# Editing an antibody Fv against an ANTAR domain-containing protein

The target is an ANTAR domain-containing protein from Actinomycetes, and the sequence used here may cover only one of its domains. The site examined lies mainly in its C-terminal half and includes both helix and loop.

Target sequence: MNDDDQEFVEHWCMQVGTRAVSGSPLLGLAGLCLGHTARRFGHLSDEALALAQSLAARAEVDPSDVDGRALDGLDDVRSFLHLW

Starting Fv: VH: EVQLQESGPSLVKPSQTLSLTCSVTGDSKSSGSWSWIRKFPGNKLEYMGYINYYGIAIYHPSLKSRISITRDTSKNQYYLQLNSVTTEDTATYYCARSRNSYWGQGTSVTVSS VL: DIVLTQSPATLSVTPGDSVSLSCRASQSVGNTLHWYQQKSHESPRLLIKYAKYLVSGIPSRFSGSGSGTDFTLSINSVETEDFGMYFCQQDYRGPWTFGGGTKLEIK

The two are predicted to dock like this:
């Protein structure tokens, strides 16, 4: 497992998380996958961290926009990167 | 809807360990984190730490040497232990579900000889 | 630690007055600043999340504004049920911290 795998996952999450329409299940999944990425690799790029925070904020404000998996993803990011 | 209730002793002697339980009802294993917060005399609030869905606990650095947050998911209970207490640990202790802001009623703990 | 400084410490008002409560952060917290109310003998209650988003069930007389380091909670036409303590809280960077509180009391 190497940097190429992490870059692939972050790229997919960035593409989906910035482009999917409101209400798409892909938004929550993108957030969750960033959490799994942080858990697996122990770090995220600044852009991926910002996306995880943004998706979680949207989910907390309006669950019909971004589903709650984005909140779970941010919890993982914070816990595994020690950012609490 | 989630309901949280703290329980434990109201009086603890200095140097002893404070042990509190948070019992959760009305929620079936939803994701998220459970936190312990305390309110000192004088209305100061301190975020003590939390435990996430995977059971990883994160603690306030000033408490890290003497705090433990644990859980029993089968009982839907979350626990706080605070070792070596002093009178400065006198406070009302709350459990809360992070982000969704469900709070228990709080339990008052006095540390005194 | 990010220090949140609330002012004033105490605000004495008559029901019907409009008030603003200040919270200033020692460094930027973006918009991850939340407001709580705590009445006597009650648990804290979340009023505003992410600086400006009113929590469901909270009266519309409450509003929030600000970003970065300067935040304001406003109460339009204070009602008798609004008296109590108000706290800001940040979860931008650990450890997560609360402000010292503003006591809203009857004049």
């Amino acid at each position: 497992m190497n940097d190429d795998d992490q870059e692939f996952v972050e790229h997919w999450c960035m593409q989906v998380g910035t482009r999917a329409v409101s209400g798409s299940p892909l938004l929550g999944l993108a957030g969750l996958c960033l959490g799994h990425t942080a858990r697996r690799f122990g770090h995220l790029s600044d852009e991926a961290l910002a996306l995880a925070q943004s998706l979680a904020a949207r989910a907390e404000v309006d669950p019909s926009d971004v589903d709650g998996r984005a909140l779970d993803g941010l919890d993982d990011v914070r816990s595994f990167l020690h950012l609490w | 809807e989630v309901q949280l209730q703290e329980s434990g002793p109201s009086l603890v002697k200095p140097s002893q360990t404070l042990s509190l339980t948070c019992s959760v009802t009305g929620d079936s294993k939803s994701s998220g984190s459970w936190s312990w917060i305390r309110k000192f005399p004088g209305n100061k609030l301190e975020y003590m730490g939390y435990i996430n869905y995977y059971g990883i606990a994160i603690y306030h650095p000033s408490l890290k040497s003497r705090i433990s947050i644990t859980r029993d998911t089968s009982k839907n209970q979350y626990y706080l232990q605070l070792n070596s207490v002093t009178t400065e640990d006198t406070a009302t202790y709350y459990c809360a579900r992070s982000r969704n802001s469900y709070w228990g009623q709080g339990t008052s703990v006095t540390v005194s000889s | 630690d990010i220090v949140l400084t609330q002012s004033p410490a105490t605000l004495s008002v008559t029901p019907g007055d409009s008030v603003s409560l200040s919270c200033r952060a020692s460094q930027s917290v973006g918009n991850t600043l939340h407001w709580y109310q705590q009445k006597s003998h009650e648990s804290p209650r979340l009023l505003i999340k992410y600086a400006k988003y009113l929590v469901s069930g909270i009266p519309s007389r409450f509003s929030g504004s600000g970003s970065g380091t300067d935040f304001t909670l406003s109460i339009n036409s204070v009602e008798t049920e609004d008296f109590g303590m108000y706290f800001c809280q940040q979860d931008y960077r650990g450890p997560w911290t609360f402000g010292g509180g503003t006591k809203l009391e009857i004049k």

All structures and binding effects described here come from computational prediction, and none has been measured. Binder residues are marked VH or VL and numbered sequentially along each chain, not by an antibody numbering scheme. In each round, a script edits the parent sequence, meaning the best design so far, and the variant is compared with it. The first parent is the starting Fv, which the modelling cannot place reliably on the target.

## 1. VH K29I

When VH K29I is introduced, the complex with the target is predicted to be weaker. The edit replaces a positive, flexible side chain in CDR-H1 with a branched hydrophobic one. Neither version of the Fv settles into a reliable binding mode, so no contact can account for the difference. The edit is dropped.

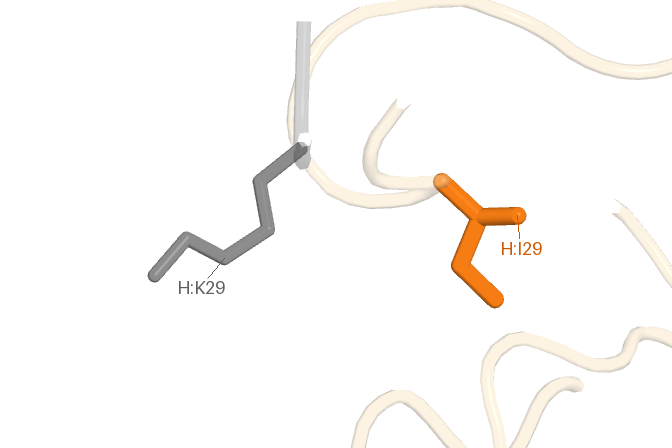
VH K29I, with the old binder laid onto the new pose, shows the old side chain in gray and the new one in orange, while target residues, blue in these close-ups, are too distant to be drawn. Each close-up shows one of several predicted models, with close polar atoms joined by dashes; only those that persist from model to model count as bonds in the text.

## 2. VL G94A

Due to VL G94A, the predicted interaction is undermined. Alanine adds a methyl group in CDR-L3 and narrows the backbone conformations that glycine allows. That could hinder the loop, but the placement of the Fv is uncertain both before and after, so the idea remains conjecture. VL G94 stays.

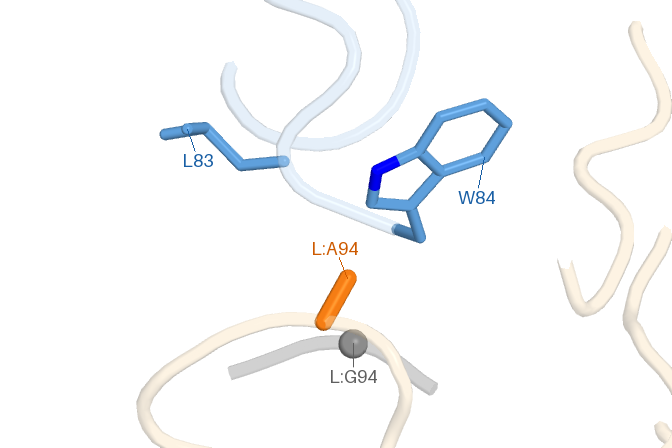
VL G94A is shown with target L83 and W84.

## 3. VH S33E

VH S33E is probably a neutral change for predicted binding. A small hydroxyl side chain in CDR-H1 becomes a longer, negative one, and the Fv still has no well-defined position on the target. The round says little about what this position prefers, and the parent sequence is retained.

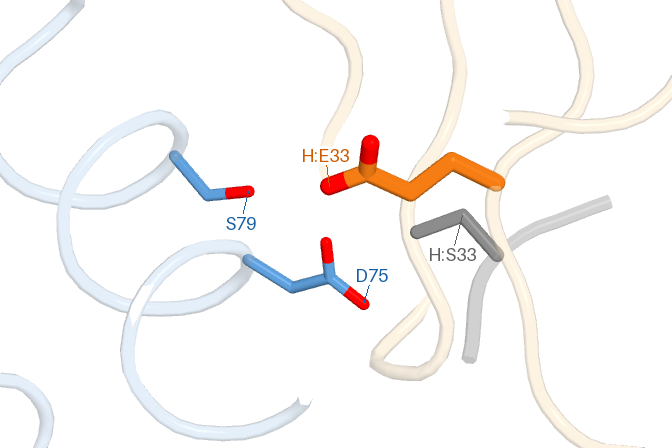
VH S33E is shown with target D75 and S79.

## 4. VH Y53K

With VH Y53K, predicted binding improves greatly relative to the parent sequence. The complex now has a credible arrangement, in which the new CDR-H2 lysine forms a salt bridge with target D72. Target D72, D75 and D76 make this stretch acidic, and a long, positive side chain can complement it in a way that tyrosine cannot. This charge pairing plausibly helps to fix the orientation of the whole Fv. The variant becomes the parent sequence.

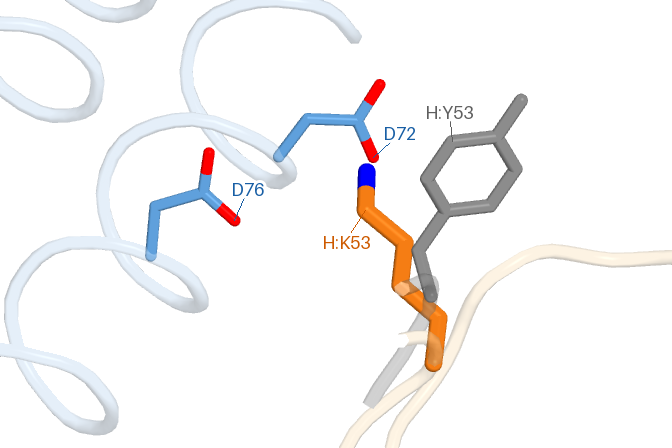
VH Y53K is shown with target D72 and D76.

## 5. VH K53N, VH R99Y and VL P95I

When VH K53N, VH R99Y and VL P95I are introduced together, the modelled complex is much weaker. In the parent, VH K53 pairs with target D72. VH R99, in CDR-H3, forms a salt bridge with target D75 and lies against target E60 and L71, while VL P95, in CDR-L3, rests on target W84.

The variant can no longer be placed with confidence. Removing two positive charges that face an acidic surface is a likely cause, but the proline changes at the same time, so the loss cannot be assigned to any one edit. All three are discarded.

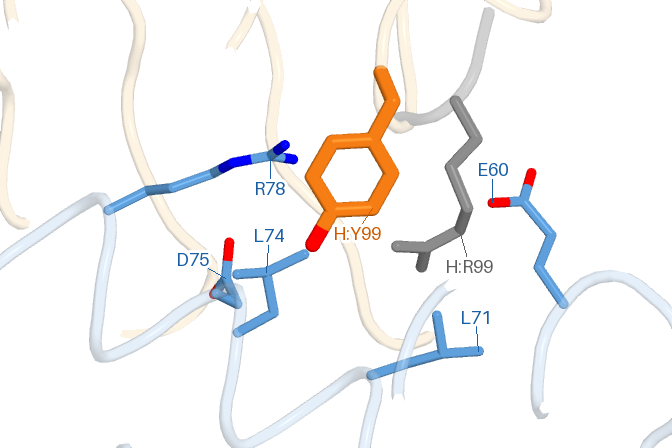
VH R99Y is shown with target E60, L71, L74, D75 and R78.

## 6. VL Y92L

Due to VL Y92L, the interaction is predicted to be reinforced. The CDR-L3 tyrosine leans against target Q53 and hydrogen bonds to it through the binder's backbone. Leucine keeps that bond, although the side-chain packing is not seen in this model.

Elsewhere, VH K53 gains a salt bridge with target D76. VH I56 loses contact with target F80, VH R99 loses contact with target L71, and the salt bridge between VL D91 and target R78 disappears. These mixed changes do not clearly explain the gain, though a smaller nonpolar residue may let the Fv seat more comfortably. The edit is carried forward.

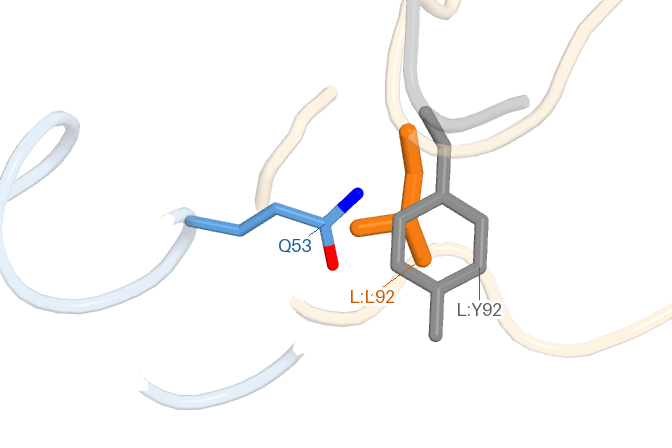
VL Y92L is shown with target Q53.

## 7. VH Y59F

VH Y59F is expected to leave binding about the same. Tyrosine and phenylalanine at this CDR-H2 position both only graze target W84, which suggests that the hydroxyl contributes little. The variant also picks up the salt bridge between VH K53 and target D72, without a net benefit. The parent sequence keeps VH Y59.

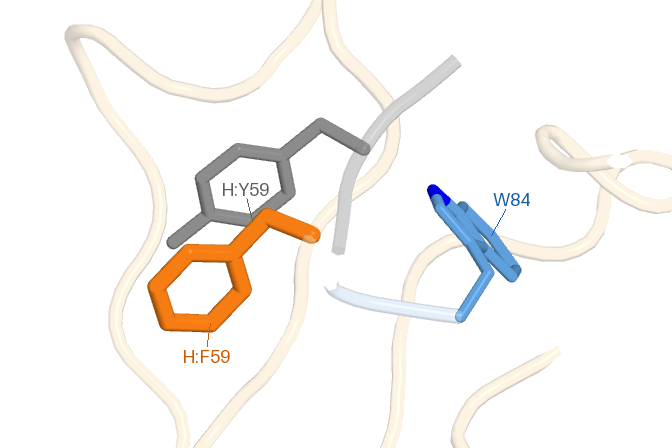
VH Y59F is shown with target W84.

## 8. VH I56W

With VH I56W, computed binding improves over the parent sequence. Isoleucine at this CDR-H2 position contacts target H82, whereas tryptophan extends across target S79, F80 and H82. The broad indole ring appears well suited to covering the place where the target's last helix gives way to its terminal loop, including the aromatic side chain of F80. The edit joins the parent sequence.

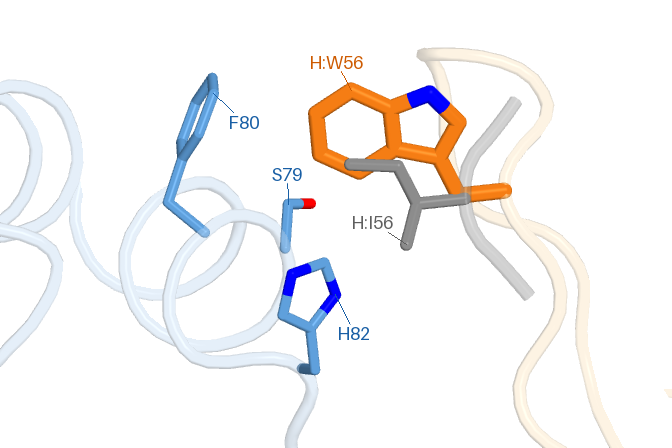
VH I56W is shown with target S79, F80 and H82.

## 9. VH I58Y

When VH I58Y is introduced, the complex is predicted to be much weaker. The CDR-H2 isoleucine nestles against target H82 and W84. Tyrosine keeps those contacts and adds a hydrogen bond to the backbone of target S79, but across the interface VL Y50 loses its contact with target V61.

The local contacts alone would suggest a gain. One interpretation is that the longer ring fits only by nudging the Fv out of its preferred seating, at a cost that the new bond does not repay. VH I58 stays.

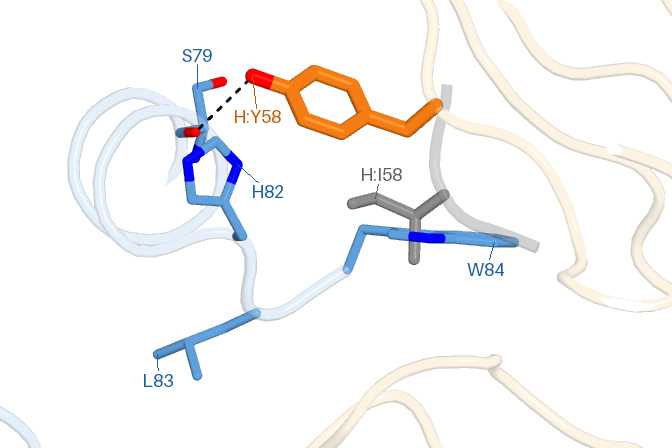
VH I58Y is shown with target S79, H82, L83 and W84.

## 10. VH I58Y, VH S98T and VL Y53H

Due to the combination of VH I58Y, VH S98T and VL Y53H, the modelled interaction is undermined. VH Y58 again contacts target H82 and W84 and bonds to the backbone of target S79. VH position 98, in CDR-H3, makes no persistent target contact as either serine or threonine. In CDR-L2, VL H53 sits against target V61 as the tyrosine does, and in CDR-L3, VL W96 gains contact with target R78.

The penalty is smaller than with VH I58Y alone, so the other two edits may jointly offset part of it, but their shares cannot be separated. The parent sequence is unchanged.

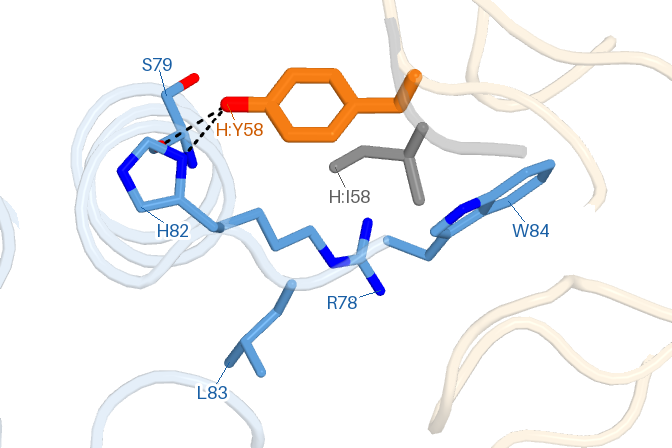
VH I58Y is shown with target R78, S79, H82, L83 and W84.

## 11. VL P95L

VL P95L probably makes a much worse binder, according to the prediction. Proline rests on target W84, whereas leucine finds no steady partner and the Fv shifts on the target. VH Y47 loses contact with target W84, VH Y50 loses its hydrogen bond to the backbone of target L83, and VH Y54 leaves target S79.

In the shifted arrangement, VH Y54 touches and hydrogen bonds to target R39, and VH R99 pairs with target D72, but these gains do not compensate. The rigid proline ring seems to shape CDR-L3 to receive W84, something hydrophobicity alone does not achieve. This reading also fits round 5, where isoleucine occupies the position alongside other edits. VL P95 is retained.

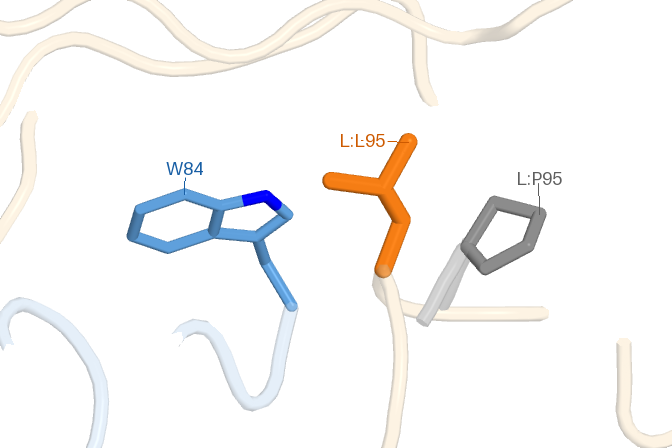
VL P95L is shown with target W84, with the old binder laid onto the new pose.

## 12. VL Y50D

With VL Y50D, predicted binding deteriorates sharply relative to the parent sequence. The CDR-L2 tyrosine lies along target A57, E60 and V61 and hydrogen bonds to E60. With aspartate, the Fv has no dependable placement. The edit removes the ring that covers this helical surface and would bring a negative charge near target E60, and both effects probably contribute. It is not kept.

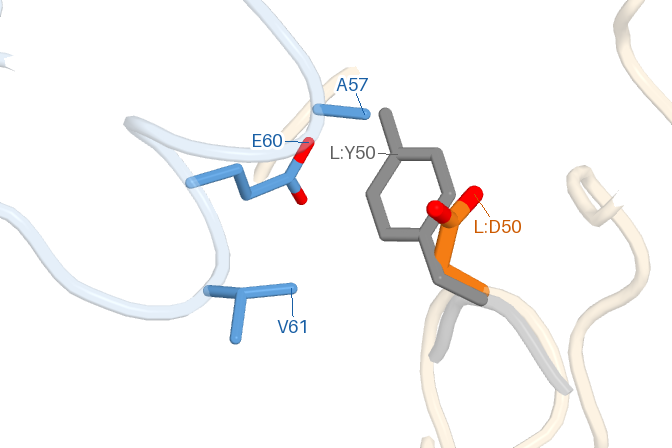
VL Y50D is shown with target A57, E60 and V61, with the variant laid onto the earlier design's pose.

## 13. VH Y50F

When VH Y50F is introduced, the computed complex is much weaker. This CDR-H2 tyrosine hydrogen bonds to the backbone of target L83 and presses against target W84. Phenylalanine does neither and only brushes target S79. VH Y54 also loses contact with target S79, VL Y50 loses target V61, and VL K49 loses its bond to the backbone of target E60.

New salt bridges join VL K49 to target E60 and VL D91 to target R78, and VL W96 meets R78, but they do not make up the deficit. Since the edit removes only a hydroxyl, that group probably anchors the ring at the target's terminal loop, in contrast to the dispensable hydroxyl of VH Y59. The parent sequence stands.

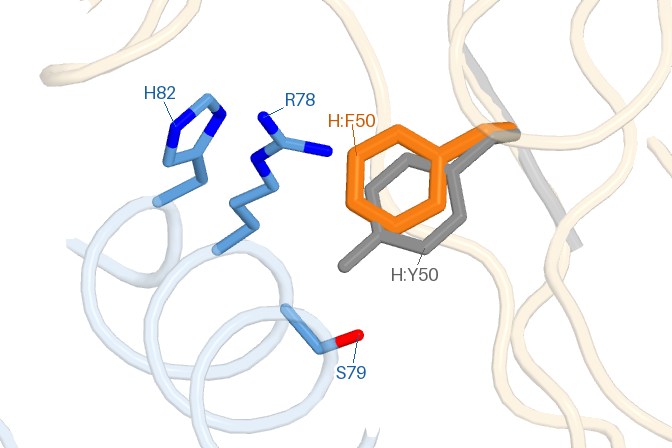
VH Y50F is shown with target R78, S79 and H82, with the old binder laid onto the new pose.

## 14. VL L92N

Due to VL L92N, the predicted interaction is severely undermined. In the current parent, leucine lies against target Q53, while asparagine engages it through a backbone hydrogen bond instead. VH I58 loses contact with target H82, and VL K49 exchanges its bond to the backbone of target E60 for a salt bridge with that residue. VH H60 gains contact with target W84, as does VL W96 with target R78.

Tyrosine, leucine and asparagine can all make the backbone bond at VL position 92, so it does not distinguish them. The results point instead to a preference for a nonpolar side chain of moderate size. VL L92 stays.

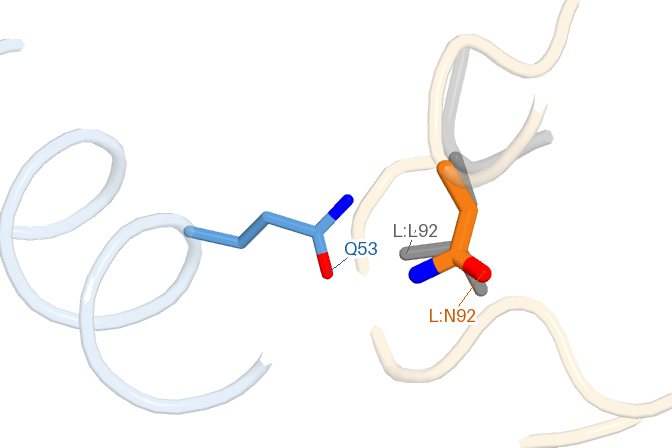
VL L92N is shown with target Q53.

## 15. VL G30T, VL T32H and VL Y53H

Together, VL G30T, VL T32H and VL Y53H probably make a better binder, according to the prediction. In CDR-L1, VL position 30 has no lasting target contact before or after the edit. VL T32 has none either, but the larger histidine reaches target Q53. VL H53 preserves the contact with target V61.

The added contact with Q53 is a plausible source of the gain, although this round isolates none of the edits. All three are carried forward.

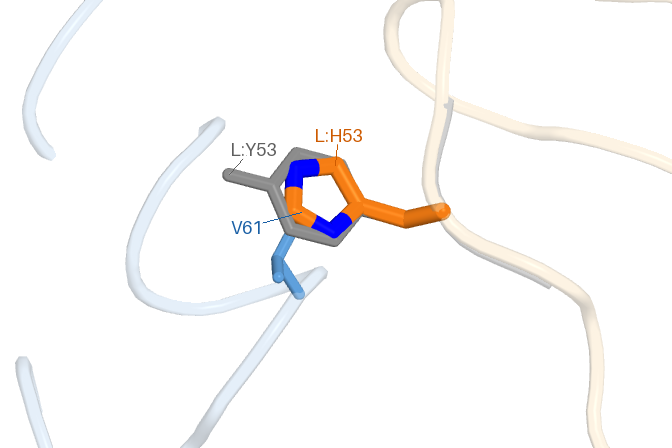
VL Y53H is shown with target V61.

## 16. VL H32L

With VL H32L, expected binding deteriorates relative to the parent sequence. Histidine sits against target Q53, whereas leucine makes only marginal contact. VL K49 again trades its bond to the backbone of target E60 for a salt bridge. A flat, polar ring may match the glutamine amide better than a branched aliphatic group does, and it reaches farther than the original threonine. VL H32 is retained.

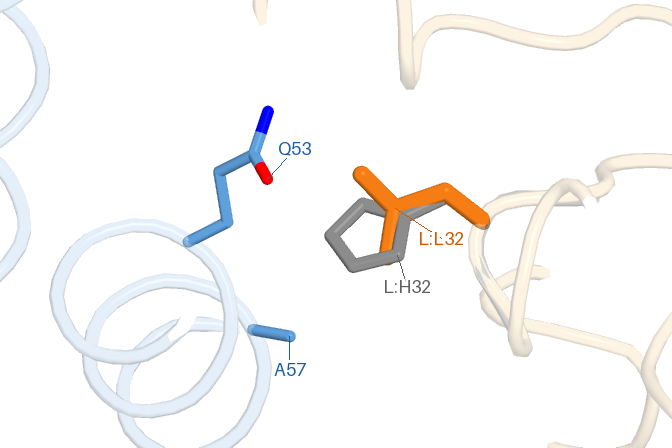
VL H32L is shown with target Q53 and A57.

## Final design

The best design is the variant from round 15, which carries VH Y53K and I56W together with VL G30T, T32H, Y53H and Y92L. It is predicted to bind far better than the starting Fv, and its interface is modelled with confidence.

Final Fv: VH: EVQLQESGPSLVKPSQTLSLTCSVTGDSKSSGSWSWIRKFPGNKLEYMGYINKYGWAIYHPSLKSRISITRDTSKNQYYLQLNSVTTEDTATYYCARSRNSYWGQGTSVTVSS VL: DIVLTQSPATLSVTPGDSVSLSCRASQSVTNHLHWYQQKSHESPRLLIKYAKHLVSGIPSRFSGSGSGTDFTLSINSVETEDFGMYFCQQDLRGPWTFGGGTKLEIK

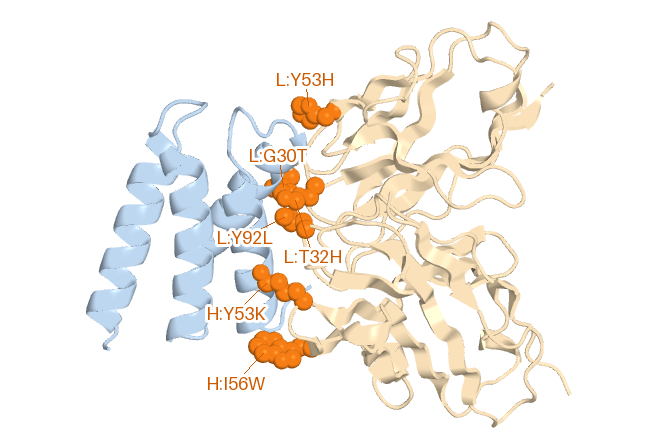
The whole final complex is shown with the target in pale blue, the binder in pale orange and the side chains that differ from the start as orange spheres.

## What the target wants from a binder

The predictions favor positive side chains opposite the target's acidic residues. In the final model, VH K53 pairs with target D76, and VH R99 pairs with target E60 and D75, despite lying near the like charge of target R78. The evidence is stronger for the lysine, since the arginine is never edited alone.

At the target's C-terminal end, the predictions favor close packing secured by hydrogen bonds. VH position 56 suits a broad aromatic ring over target S79 and F80, beside VH N52 and Y54, which bond to target S79 and D76 respectively. Target W84 is surrounded by VH Y47, Y50 and I58 and by VL P95 and W96. Here VH Y50 needs its hydroxyl for the backbone of target L83, VH position 58 prefers compact isoleucine to tyrosine, and VL position 95 prefers proline.

Along the helix bearing target Q53, A57, E60 and V61, the favored residues are tyrosine at VL position 50, histidine at VL position 32 and leucine at VL position 92. Either tyrosine or histidine at VL position 53 covers target V61.

The predictions argue against an acidic replacement for VL Y50, a small polar residue at VL position 92, and edits that loosen the hold on target L83 and W84. An extra hydrogen bond or salt bridge is not enough to favor an edit, because several variants gain one and are still predicted to bind worse.